# Antibody Fv against a Sel1 repeat family protein: mutation rounds at the binding site

The target is a Sel1 repeat family protein from Pseudomonadota, possibly one domain of a longer chain. The binder is an antibody Fv. Residues are counted sequentially along each chain shown; H: and L: mark the binder's heavy and light chains, and residues without a prefix belong to the target.

Target sequence: MKWYQASADKGEAWSQLSLGRMYELGQGVAQNYVEAANWYGKAAKQGLANAEYNLGSMYERGAGFPIDTRRASLWYGKAALKGLETAAKAFRRLKAASQQK

Starting Fv, heavy and light chains: VH: EVQLVESGGGLVQPGGSLRLSCAASGFTIDDYFMHWVRQAPGKGLEWVASILPKLDYTSYADSVKGRFTISADTSKNTAYLQMNSLRAEDTAVYYCARDLGVASTPLGYFDYWGQGTLVTVSS VL: DIQMTQSPSSLSASVGDRVTITCRASQSVFNDLAWYQQKPGKAPKLLIYSTSKLQSGVPSRFSGSRSGTDFTLTISSLQPEDFATYYCQQDYFLLETYTFGQGTKVEIK

Predicted starting complex, target first:
């Protein structure tokens, strides 16, 4: 925890991703979706595809945000453009669902 | 080399419709977020709408949701703004702009702008 | 919903003056800031992005900084071509929406 926090504060993207995951899951800290989204956001701003995927998942589930499948698909799509296959599957799923009306 | 040229502005009556075009050259619009920003006479800048063509993603300012539609034709390298149910407060110069970042990592800042096209909504 | 408040709304200055313009955001979570210059009849021009990074071709007399939610554009020695209106802009990163300040007009004294 202490090591992830120090590295994340210095802008290390993988530490920011890890810290976001700890807050989302309540591992080593009390669960906090707002903190999870903040740390994922910092890592995603650096282009880390796993953080973009995790933000997409949070928008889709309404964790820390109101449910927003349009923004979820944007974040999944950005991660997919970086080659993350799980994000590509999620993007295609949401795209198909939005076309069902 | 990068150029954006807006067209389609003009005088229109309240309740009318108008379609703006933003022809891009020197880059492929499919690879960028594209934005529309407007400026009422003597006023500041107001973001209107954005499109990321590669992901078919669009977003709109609250002031235009339900009335305006942003789109792109990547084969013509052109973005569009369809404006319906126009009001006097929509009177502005409309600029299109390119995001500083590429599609996979947009940055939310606008590095290239067109010259603008004037839309006047008046009876 | 991020509100951007610029100050002052206008100022008069002489060539060679140090000019400072402030932009205050109503909240700070994941907000980076850009500064634009606009001359009459022209499109805006990006000067500064990510708070302090100069866009290519922008003179080094322009600089940007932040203290909390207060962002500052500084022109260290005003030149004749710097008389313009300046706008700040934030990306509301998590919602992909954009907000501009109301502008600051820099006029010749």
């Amino acid at each position: 925890m202490k090591w992830y926090q120090a590295s994340a504060d210095k802008g290390e993207a993988w530490s920011q991703l890890s810290l976001g995951r700890m807050y989302e899951l309540g591992q080593g800290v009390a669960q906090n979706y707002v903190e999870a989204a903040n740390w994922y956001g910092k890592a995603a701003k650096q282009g880390l595809a796993n953080a973009e995927y995790n933000l997409g998942s949070m928008y889709e589930r309404g964790a820390g945000f109101p449910i927003d499948t349009r923004r979820a698909s944007l974040w999944y799509g950005k991660a997919a453009l970086k080659g993350l296959e799980t994000a590509a599957k999620a993007f295609r799923r949401l795209k198909a669902a939005s076309q069902q009306k | 080399e990068v150029q954006l040229v807006e067209s389609g502005g003009g005088l229109v009556q309240p309740g009318g419709s108008l379609r703006l075009s933003c022809a891009a050259s020197g880059f492929t619009i499919d690879d960028y977020f594209m934005h529309w920003v407007r400026q009422a006479p003597g006023k500041g800048l107001e973001w209107v709408a954005s499109i990321l063509p590669k992901l078919d993603y669009t977003s709109y300012a609250d002031s235009v949701k339900g009335r305006f539609t942003i789109s792109a034709d990547t084969s013509k390298n052109t973005a569009y703004l369809q404006m319906n149910s126009l009001r006097a407060e929509d009177t502005a110069v409309y600029y299109c702009a390119r995001d500083l970042g590429v599609a996979s990592t947009p940055l939310g800042y606008f590095d290239y702008w067109g010259q603008g096209t004037l839309v006047t909504v008046s009876s | 919903d991020i509100q951007m408040t610029q100050s002052p709304s206008s100022l008069s200055a002489s060539v060679g003056d140090r000019v400072t313009i402030t932009c205050r955001a109503s909240q700070s979570v994941f907000n980076d800031l850009a500064w634009y210059q606009q001359k009459p009849g022209k499109a805006p021009k990006l000067l500064i992005y990510s708070t302090s990074k100069l866009q290519s071709g922008v003179p080094s007399r322009f600089s940007g900084s932040r203290s909390g939610t207060d962002f500052t554009l500084t022109i260290s020695s005003l030149q004749p071509e710097d008389f313009a209106t300046y706008y700040c802009q934030q990306d509301y990163f998590l919602l992909e929406t954009y907000t501009f300040g109301q502008g600051t007009k820099v006029e010749i004294k």

Sel1 repeats are short helical units that stack side by side. The site lies almost entirely on helices and mixes greasy residues (Leu74, Trp75, Leu81, Phe91) with many positive ones (Lys42, Lys45, Arg70, Arg71, Lys78, Lys82). In the starting model the heavy chain covers Leu74, Leu81 and Phe91, with H:Leu55 at the centre of its contacts. The light chain sets L:Phe30, L:Phe93 and L:Leu94 against the stretch from Ala37 to Phe65 and Trp75, while L:Asp32 and L:Glu96 form salt bridges with Lys45 and Lys78. Structures and outcomes alike are computed: every effect on binding given here comes from a structure prediction model, not from a laboratory test.

Each round mutates the best design so far, called the parent sequence.

Round 1. H:Leu55→Phe/H:Asp56→Tyr/H:Thr58→Glu rewrites much of CDR-H2, and is predicted to be strongly harmful. The parent sequence stays. Before the change, H:Leu55 lies against Gly77, Lys78, Leu81 and Phe91, H:Thr58 hydrogen-bonds Arg70 through both backbone and side chain, and H:Asp56 has no lasting contact. Afterwards the model cannot place the binder reliably, so there are no new contacts to interpret, and the three mutations cannot be separated.

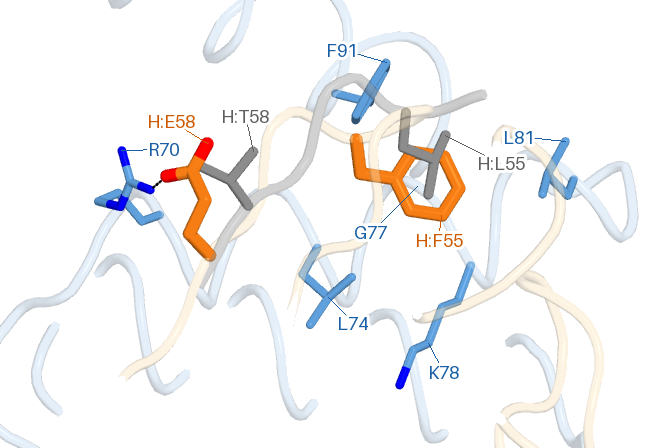
Close-up of H:Leu55→Phe and H:Thr58→Glu, old side chains gray and new ones orange, with target residues Arg70, Leu74, Gly77, Lys78, Leu81 and Phe91 in blue. Throughout, dashed lines are the polar contacts of just the one model drawn; the text goes by what most predictions agree on, which may be fewer bonds.

Round 2. H:Leu55→Tyr stands alone this time, and computed binding goes down by a large margin; the parent sequence is kept. The leucine's contacts with Gly77, Lys78, Leu81 and Phe91 have no trustworthy replacement, because the binding pose is again uncertain. Tyrosine is bulkier and carries a polar hydroxyl, which may be hard to accommodate where a compact greasy side chain sat.

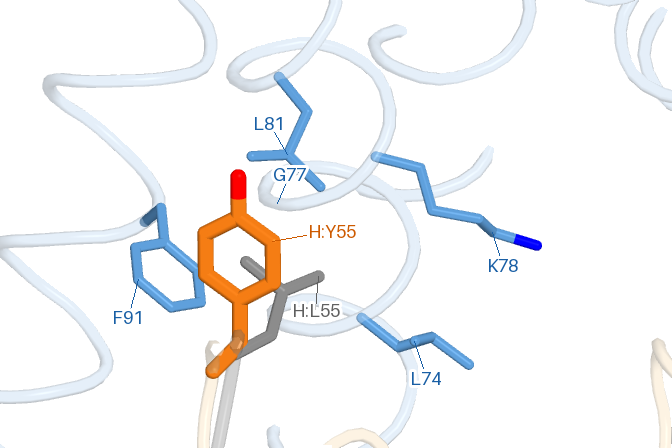
Close-up of H:Leu55→Tyr, the variant laid onto the earlier design's pose, with Leu74, Gly77, Lys78, Leu81 and Phe91 drawn.

Round 3. H:Ser104→Trp, in CDR-H3, comes out behind in the prediction and is not carried forward. The parent's serine touches Leu81 and makes a backbone hydrogen bond to Lys82. Tryptophan keeps the Leu81 contact but loses that bond, probably because so large a side chain shifts the loop. A new salt bridge between L:Glu96 and Arg71 does not make up the difference.

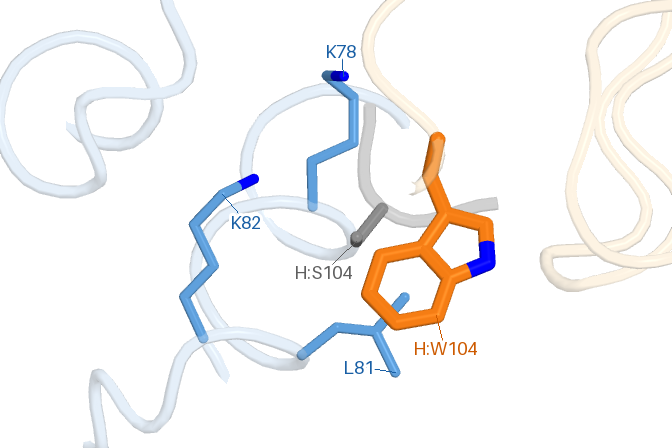
Close-up of H:Ser104→Trp, with Lys78, Leu81 and Lys82 drawn.

Round 4. H:Leu55→Ile/L:Phe93→Trp/L:Leu94→Ile is predicted to be deleterious, so the parent sequence is unchanged. H:Ile55 holds Gly77, Leu81 and Phe91 and adds Leu74, but drops Lys78. L:Ile94 keeps its contacts and gains Trp75. The clearest loss is at CDR-L3, where L:Phe93 sat among Gly41, Ala44, Lys45 and Trp75 and L:Trp93 only grazes Asn38. The larger ring system may not fit that pocket, though the round does not isolate it.

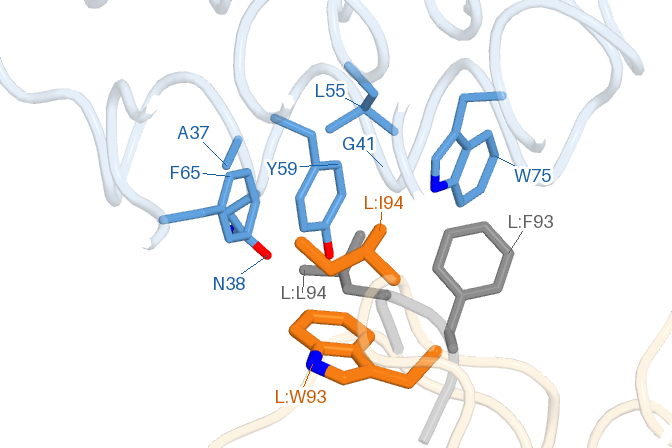
Close-up of L:Phe93→Trp and L:Leu94→Ile, with Ala37, Asn38, Gly41, Leu55, Tyr59, Phe65 and Trp75 drawn.

Round 5. H:Ala103→Lys in CDR-H3 is predicted to be harmful, and the parent sequence remains. Alanine had only slight contact with Lys78 and Leu81; lysine has only slight contact with Gly47 and Lys82. The neighbours suffer more: H:Ser104 loses both Leu81 and its bond to Lys82, and H:Leu55 loses Lys78. Adding positive charge beside a lysine-rich surface is a likely cause.

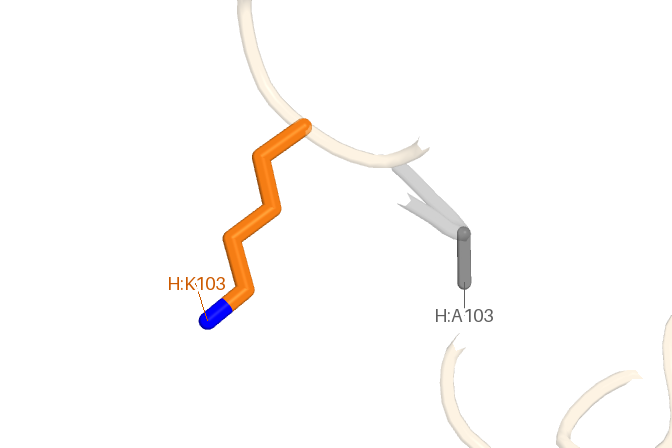
Close-up of H:Ala103→Lys, the old binder laid onto the new pose, with no target residue close enough to be drawn.

Round 6. L:Phe30→Val, in CDR-L1, is predicted to be neutral, and the parent sequence is retained. Phenylalanine reaches Ala37, Asn38 and Lys42, whereas the smaller valine reaches only Lys42. The lost contacts seem to count for little in the prediction.

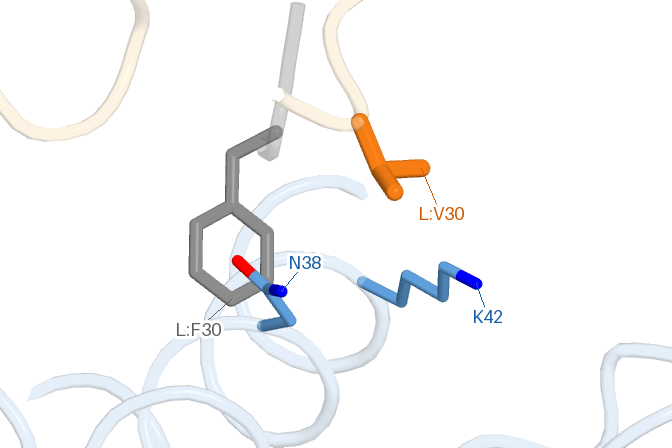
Close-up of L:Phe30→Val, the old binder laid onto the new pose, with Asn38 and Lys42 drawn.

Round 7. H:Ser104→His/L:Phe30→Glu/L:Asp32→Leu falls far behind in the prediction, leaving the parent sequence in place. H:His104 keeps Leu81 and the backbone bond to Lys82, and also touches the Lys82 side. L:Glu30 gains a salt bridge with Lys42 while giving up Ala37 and Asn38. L:Leu32, being uncharged, cannot keep the salt bridge with Lys45. That loss is a plausible contributor, but three mutations arrive together.

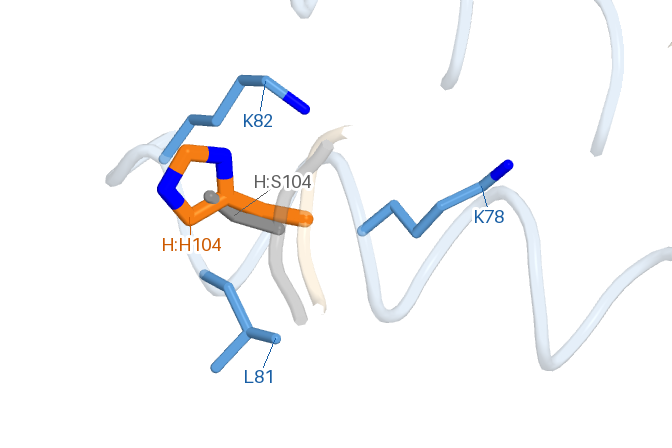
Close-up of H:Ser104→His, with Lys78, Leu81 and Lys82 drawn.

Round 8. L:Leu94→Arg in CDR-L3 is predicted to be harmless, with no gain either, so the parent sequence is kept. Leucine touches Leu55 and Phe65 and makes a backbone bond to Tyr59. Arginine keeps Phe65 and swaps the rest for a side-chain hydrogen bond to the backbone of Gly64. L:Phe93 picks up Asn38 and Leu55, while L:Phe30 loses Asn38. Gains and losses appear to balance.

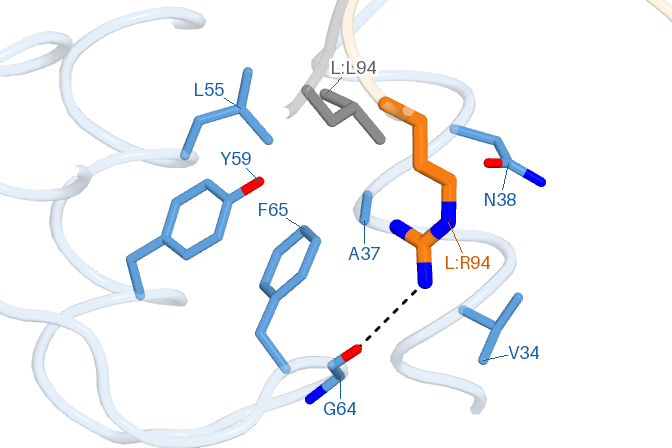
Close-up of L:Leu94→Arg, with Val34, Ala37, Asn38, Leu55, Tyr59, Gly64 and Phe65 drawn.

Round 9. H:Tyr57→Phe, in CDR-H2, is predicted to be beneficial, and H:Phe57 enters the parent sequence. Tyrosine rests on Leu74 alone; phenylalanine covers Leu74 and also Arg70 and Arg71. Losing the hydroxyl while keeping the ring probably suits this greasy contact. L:Phe30 also gains contact with Lys45.

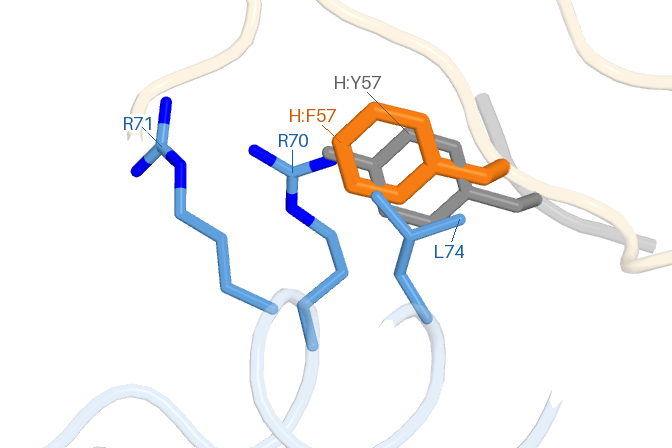
Close-up of H:Tyr57→Phe, with Arg70, Arg71 and Leu74 drawn.

Round 10. H:Ser59→Gly/L:Leu94→Val/L:Leu95→Pro, tried on the new parent sequence, comes out behind in the prediction and is dropped. L:Val94 loses Leu55 and the backbone bond to Tyr59, and L:Pro95 touches Arg71 without the former backbone bond. H:Ser59 was marginal already. H:Phe57 loses Arg71, and L:Phe93 loses Ala44 and Lys45. Two missing backbone bonds in CDR-L3 may explain much of this, but the shares are unknown.

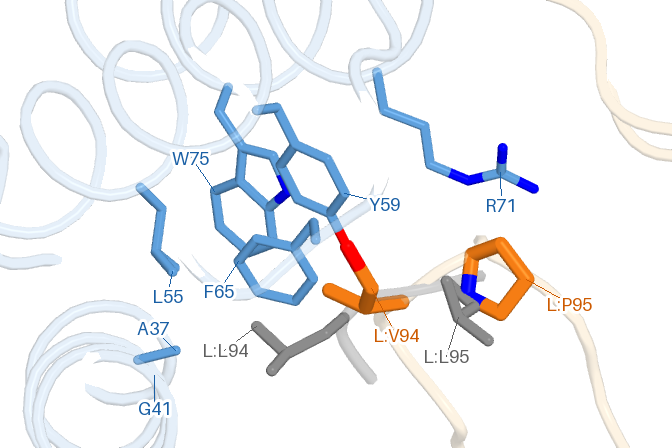
Close-up of L:Leu94→Val and L:Leu95→Pro, with Ala37, Gly41, Leu55, Tyr59, Phe65, Arg71 and Trp75 drawn.

Round 11. H:Leu55→Tyr/L:Phe93→Met/L:Glu96→Asp is predicted to be severely harmful; the parent sequence holds. The model finds no dependable pose, so the fate of the contacts made by H:Leu55, L:Phe93 and L:Glu96 cannot be read. H:Leu55→Tyr did similar damage alone in round 2, so it may dominate here, which leaves the two light-chain mutations unjudged.

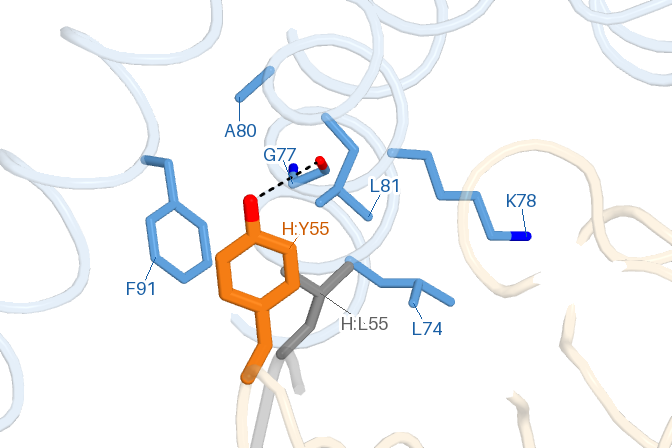
Close-up of H:Leu55→Tyr, with Leu74, Gly77, Lys78, Ala80, Leu81 and Phe91 drawn.

Round 12. H:Ala103→Gly/L:Leu94→Ile/L:Glu96→Asp lowers computed binding, and the parent sequence stands. L:Asp96 keeps a negative charge but, with its shorter side chain, pairs with Arg71 instead of Lys78 and leaves Leu74. L:Ile94 retains Phe65 and the bond to Tyr59, exchanging Leu55 for Ala37. H:Gly103 loses its slight contacts, H:Phe57 loses Arg71, and L:Phe30 loses Lys42 and Lys45. No single mutation can be blamed.

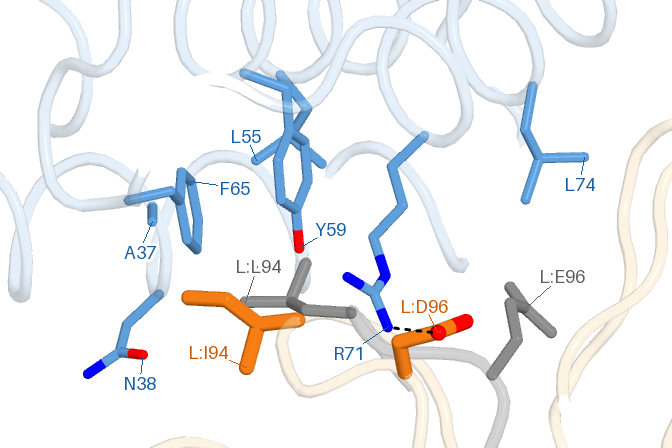
Close-up of L:Leu94→Ile and L:Glu96→Asp, with Ala37, Asn38, Leu55, Tyr59, Phe65, Arg71 and Leu74 drawn.

Round 13. H:Ala103→Tyr is predicted to be deleterious and is not adopted. The tyrosine does gain firm contact with Leu81, as does H:Val102. In exchange, H:Ser104 loses Leu81 and its bond to Lys82, and H:Pro106 loses Lys78. The bulky side chain probably displaces its neighbours in CDR-H3.

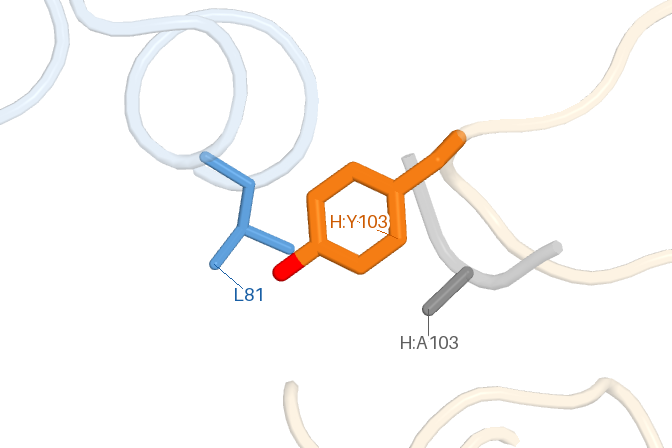
Close-up of H:Ala103→Tyr, the old binder laid onto the new pose, with Leu81 drawn.

Round 14. H:Leu55→Ile/H:Phe57→Ile/L:Leu95→Met is predicted to be very harmful, and the parent sequence is unchanged. H:Ile55 loses Lys78, and H:Ile57 trades Arg70 and Arg71 for Phe91 while keeping Leu74. L:Met95 keeps its backbone bond to Arg71, but H:Ser104 no longer meets Leu81. Losing the aromatic ring at H:57 may matter, yet the modest contact changes do not fully explain so large a drop.

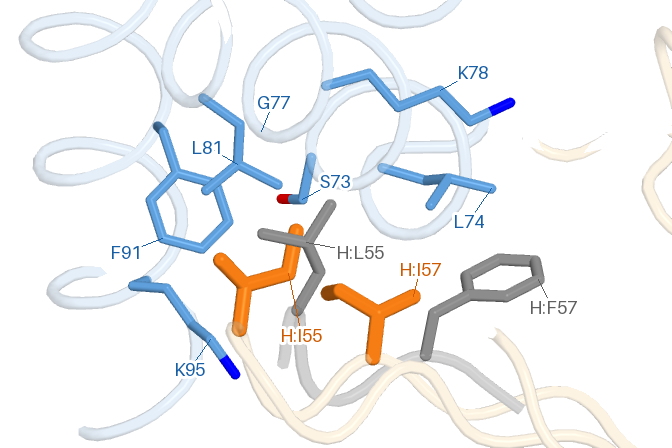
Close-up of H:Leu55→Ile and H:Phe57→Ile, with Ser73, Leu74, Gly77, Lys78, Leu81, Phe91 and Lys95 drawn.

Round 15. H:Thr105→Asn/L:Tyr92→Asp/L:Leu94→Phe comes out ahead in the prediction, and all three join the parent sequence. L:Phe94 keeps Phe65 and the backbone bond to Tyr59, and moves from Leu55 to Ala37. L:Asp32 now also rests against Lys45, though L:Phe93 loses Ala44. H:Asn105 touches the target only lightly and L:Asp92 not steadily. An added negative charge near a positive surface could help at a distance, but the gain cannot be divided among the three.

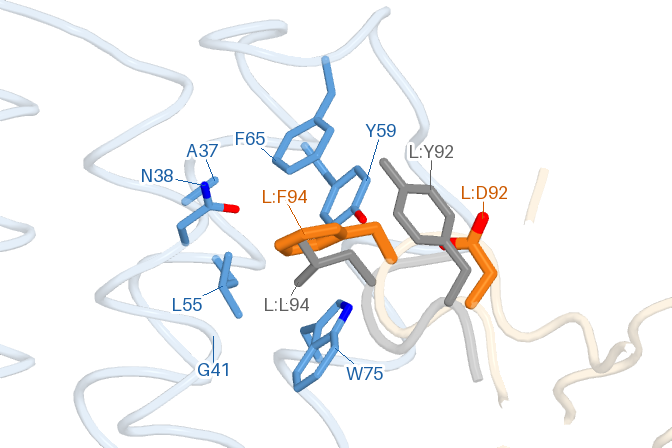
Close-up of L:Leu94→Phe and L:Tyr92→Asp, with Ala37, Asn38, Gly41, Leu55, Tyr59, Phe65 and Trp75 drawn.

Round 16. H:Phe33→Asp/L:Phe30→Tyr/L:Asp32→Asn is predicted to be highly deleterious, so the parent sequence stays. H:Asp33 abandons Leu74, as expected when a charge replaces a greasy ring. L:Asn32 still touches Lys45 but loses the salt bridge. L:Tyr30 gives up Gly41 and Lys45 for Asn38, and the salt bridge between H:Asp56 and Lys95 disappears. The individual costs are not separable.

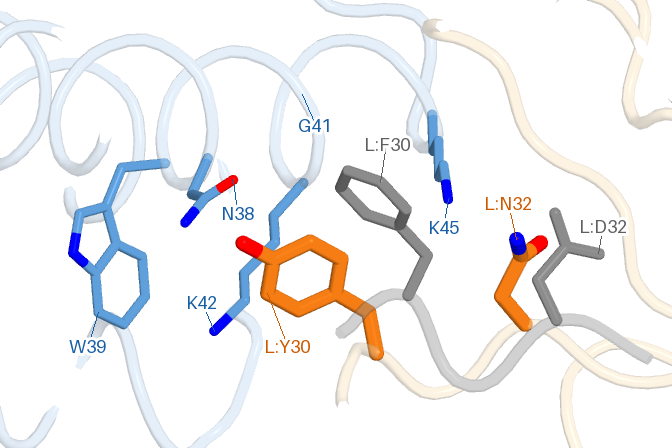
Close-up of L:Phe30→Tyr and L:Asp32→Asn, with Asn38, Trp39, Gly41, Lys42 and Lys45 drawn.

Round 17. H:Lys54→Thr/L:Asp32→Gly/L:Leu95→Asn is predicted to be harmful and goes no further. H:Thr54 is shorter than lysine and makes only slight contact with Leu81. L:Gly32 has no side chain to pair with Lys45. L:Asn95 preserves the backbone bond to Arg71, and L:Phe94 gains Gly41. The lost salt bridge is a reasonable suspect, not a proven one.

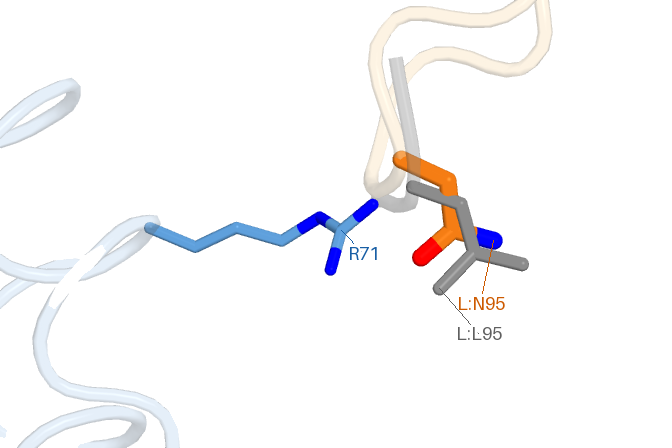
Close-up of L:Leu95→Asn, with Arg71 drawn.

Round 18. H:Pro106→Ser, a single mutation in CDR-H3, sends computed binding down sharply, and the parent sequence is kept. Proline rests on Lys78; the smaller, polar serine has no steady contact. H:Ser104 also loses Leu81 and its bond to Lys82, and H:Phe57 loses Arg70. Proline's rigidity probably helps hold the loop in place.

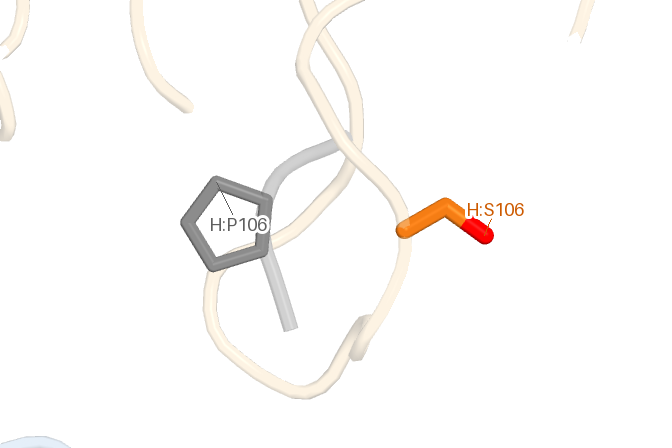
Close-up of H:Pro106→Ser, the old binder laid onto the new pose, with no target residue close enough to be drawn.

The best design is therefore the parent sequence from round 15, carrying H:Tyr57→Phe, H:Thr105→Asn, L:Tyr92→Asp and L:Leu94→Phe. It is predicted to bind far better than the start, although whether it binds at all is untested.

Final Fv, heavy and light chains: VH: EVQLVESGGGLVQPGGSLRLSCAASGFTIDDYFMHWVRQAPGKGLEWVASILPKLDFTSYADSVKGRFTISADTSKNTAYLQMNSLRAEDTAVYYCARDLGVASNPLGYFDYWGQGTLVTVSS VL: DIQMTQSPSSLSASVGDRVTITCRASQSVFNDLAWYQQKPGKAPKLLIYSTSKLQSGVPSRFSGSRSGTDFTLTISSLQPEDFATYYCQQDDFFLETYTFGQGTKVEIK

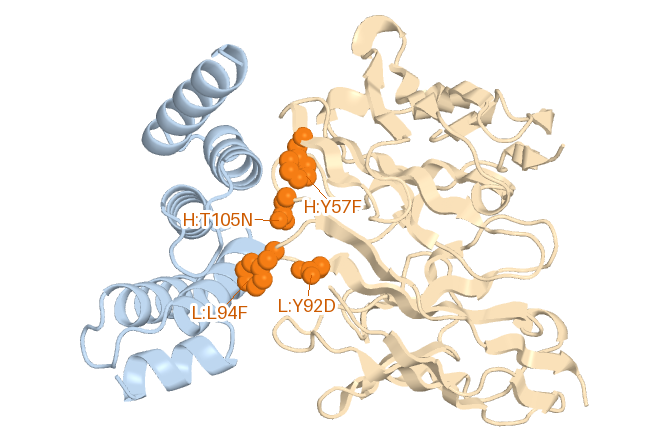
The whole final complex, target pale blue and binder pale orange, with the side chains that differ from the start as orange spheres.

What this target wants from a binder, according to the predictions, is a greasy centre edged with negative charge. At H:55 they favor leucine: tyrosine fails badly alone, and isoleucine appears only in losing combinations. At H:57 they favor phenylalanine over tyrosine, across Leu74 and the two arginines. H:Phe33 also covers Leu74, and its one replacement, aspartate, sits in a failing group. In CDR-H3, H:Pro106 looks essential, H:103 is best left as small alanine, and H:Ser104 is better than tryptophan.

On the light chain, an acid at L:32 suits Lys45; every round that removes it loses, though never by that mutation alone. L:Glu96 is kept on similar, weaker evidence. L:Phe93 fills its pocket better than tryptophan appears to. L:94 is tolerant, accepting arginine without penalty and phenylalanine within a winning group, and L:30 accepts valine. At L:95 the backbone bond to Arg71 survives methionine and asparagine but not proline. The predictions favor avoiding bulk at H:55 and H:103, added positive charge at H:103, and any change that unsettles the CDR-H3 loop.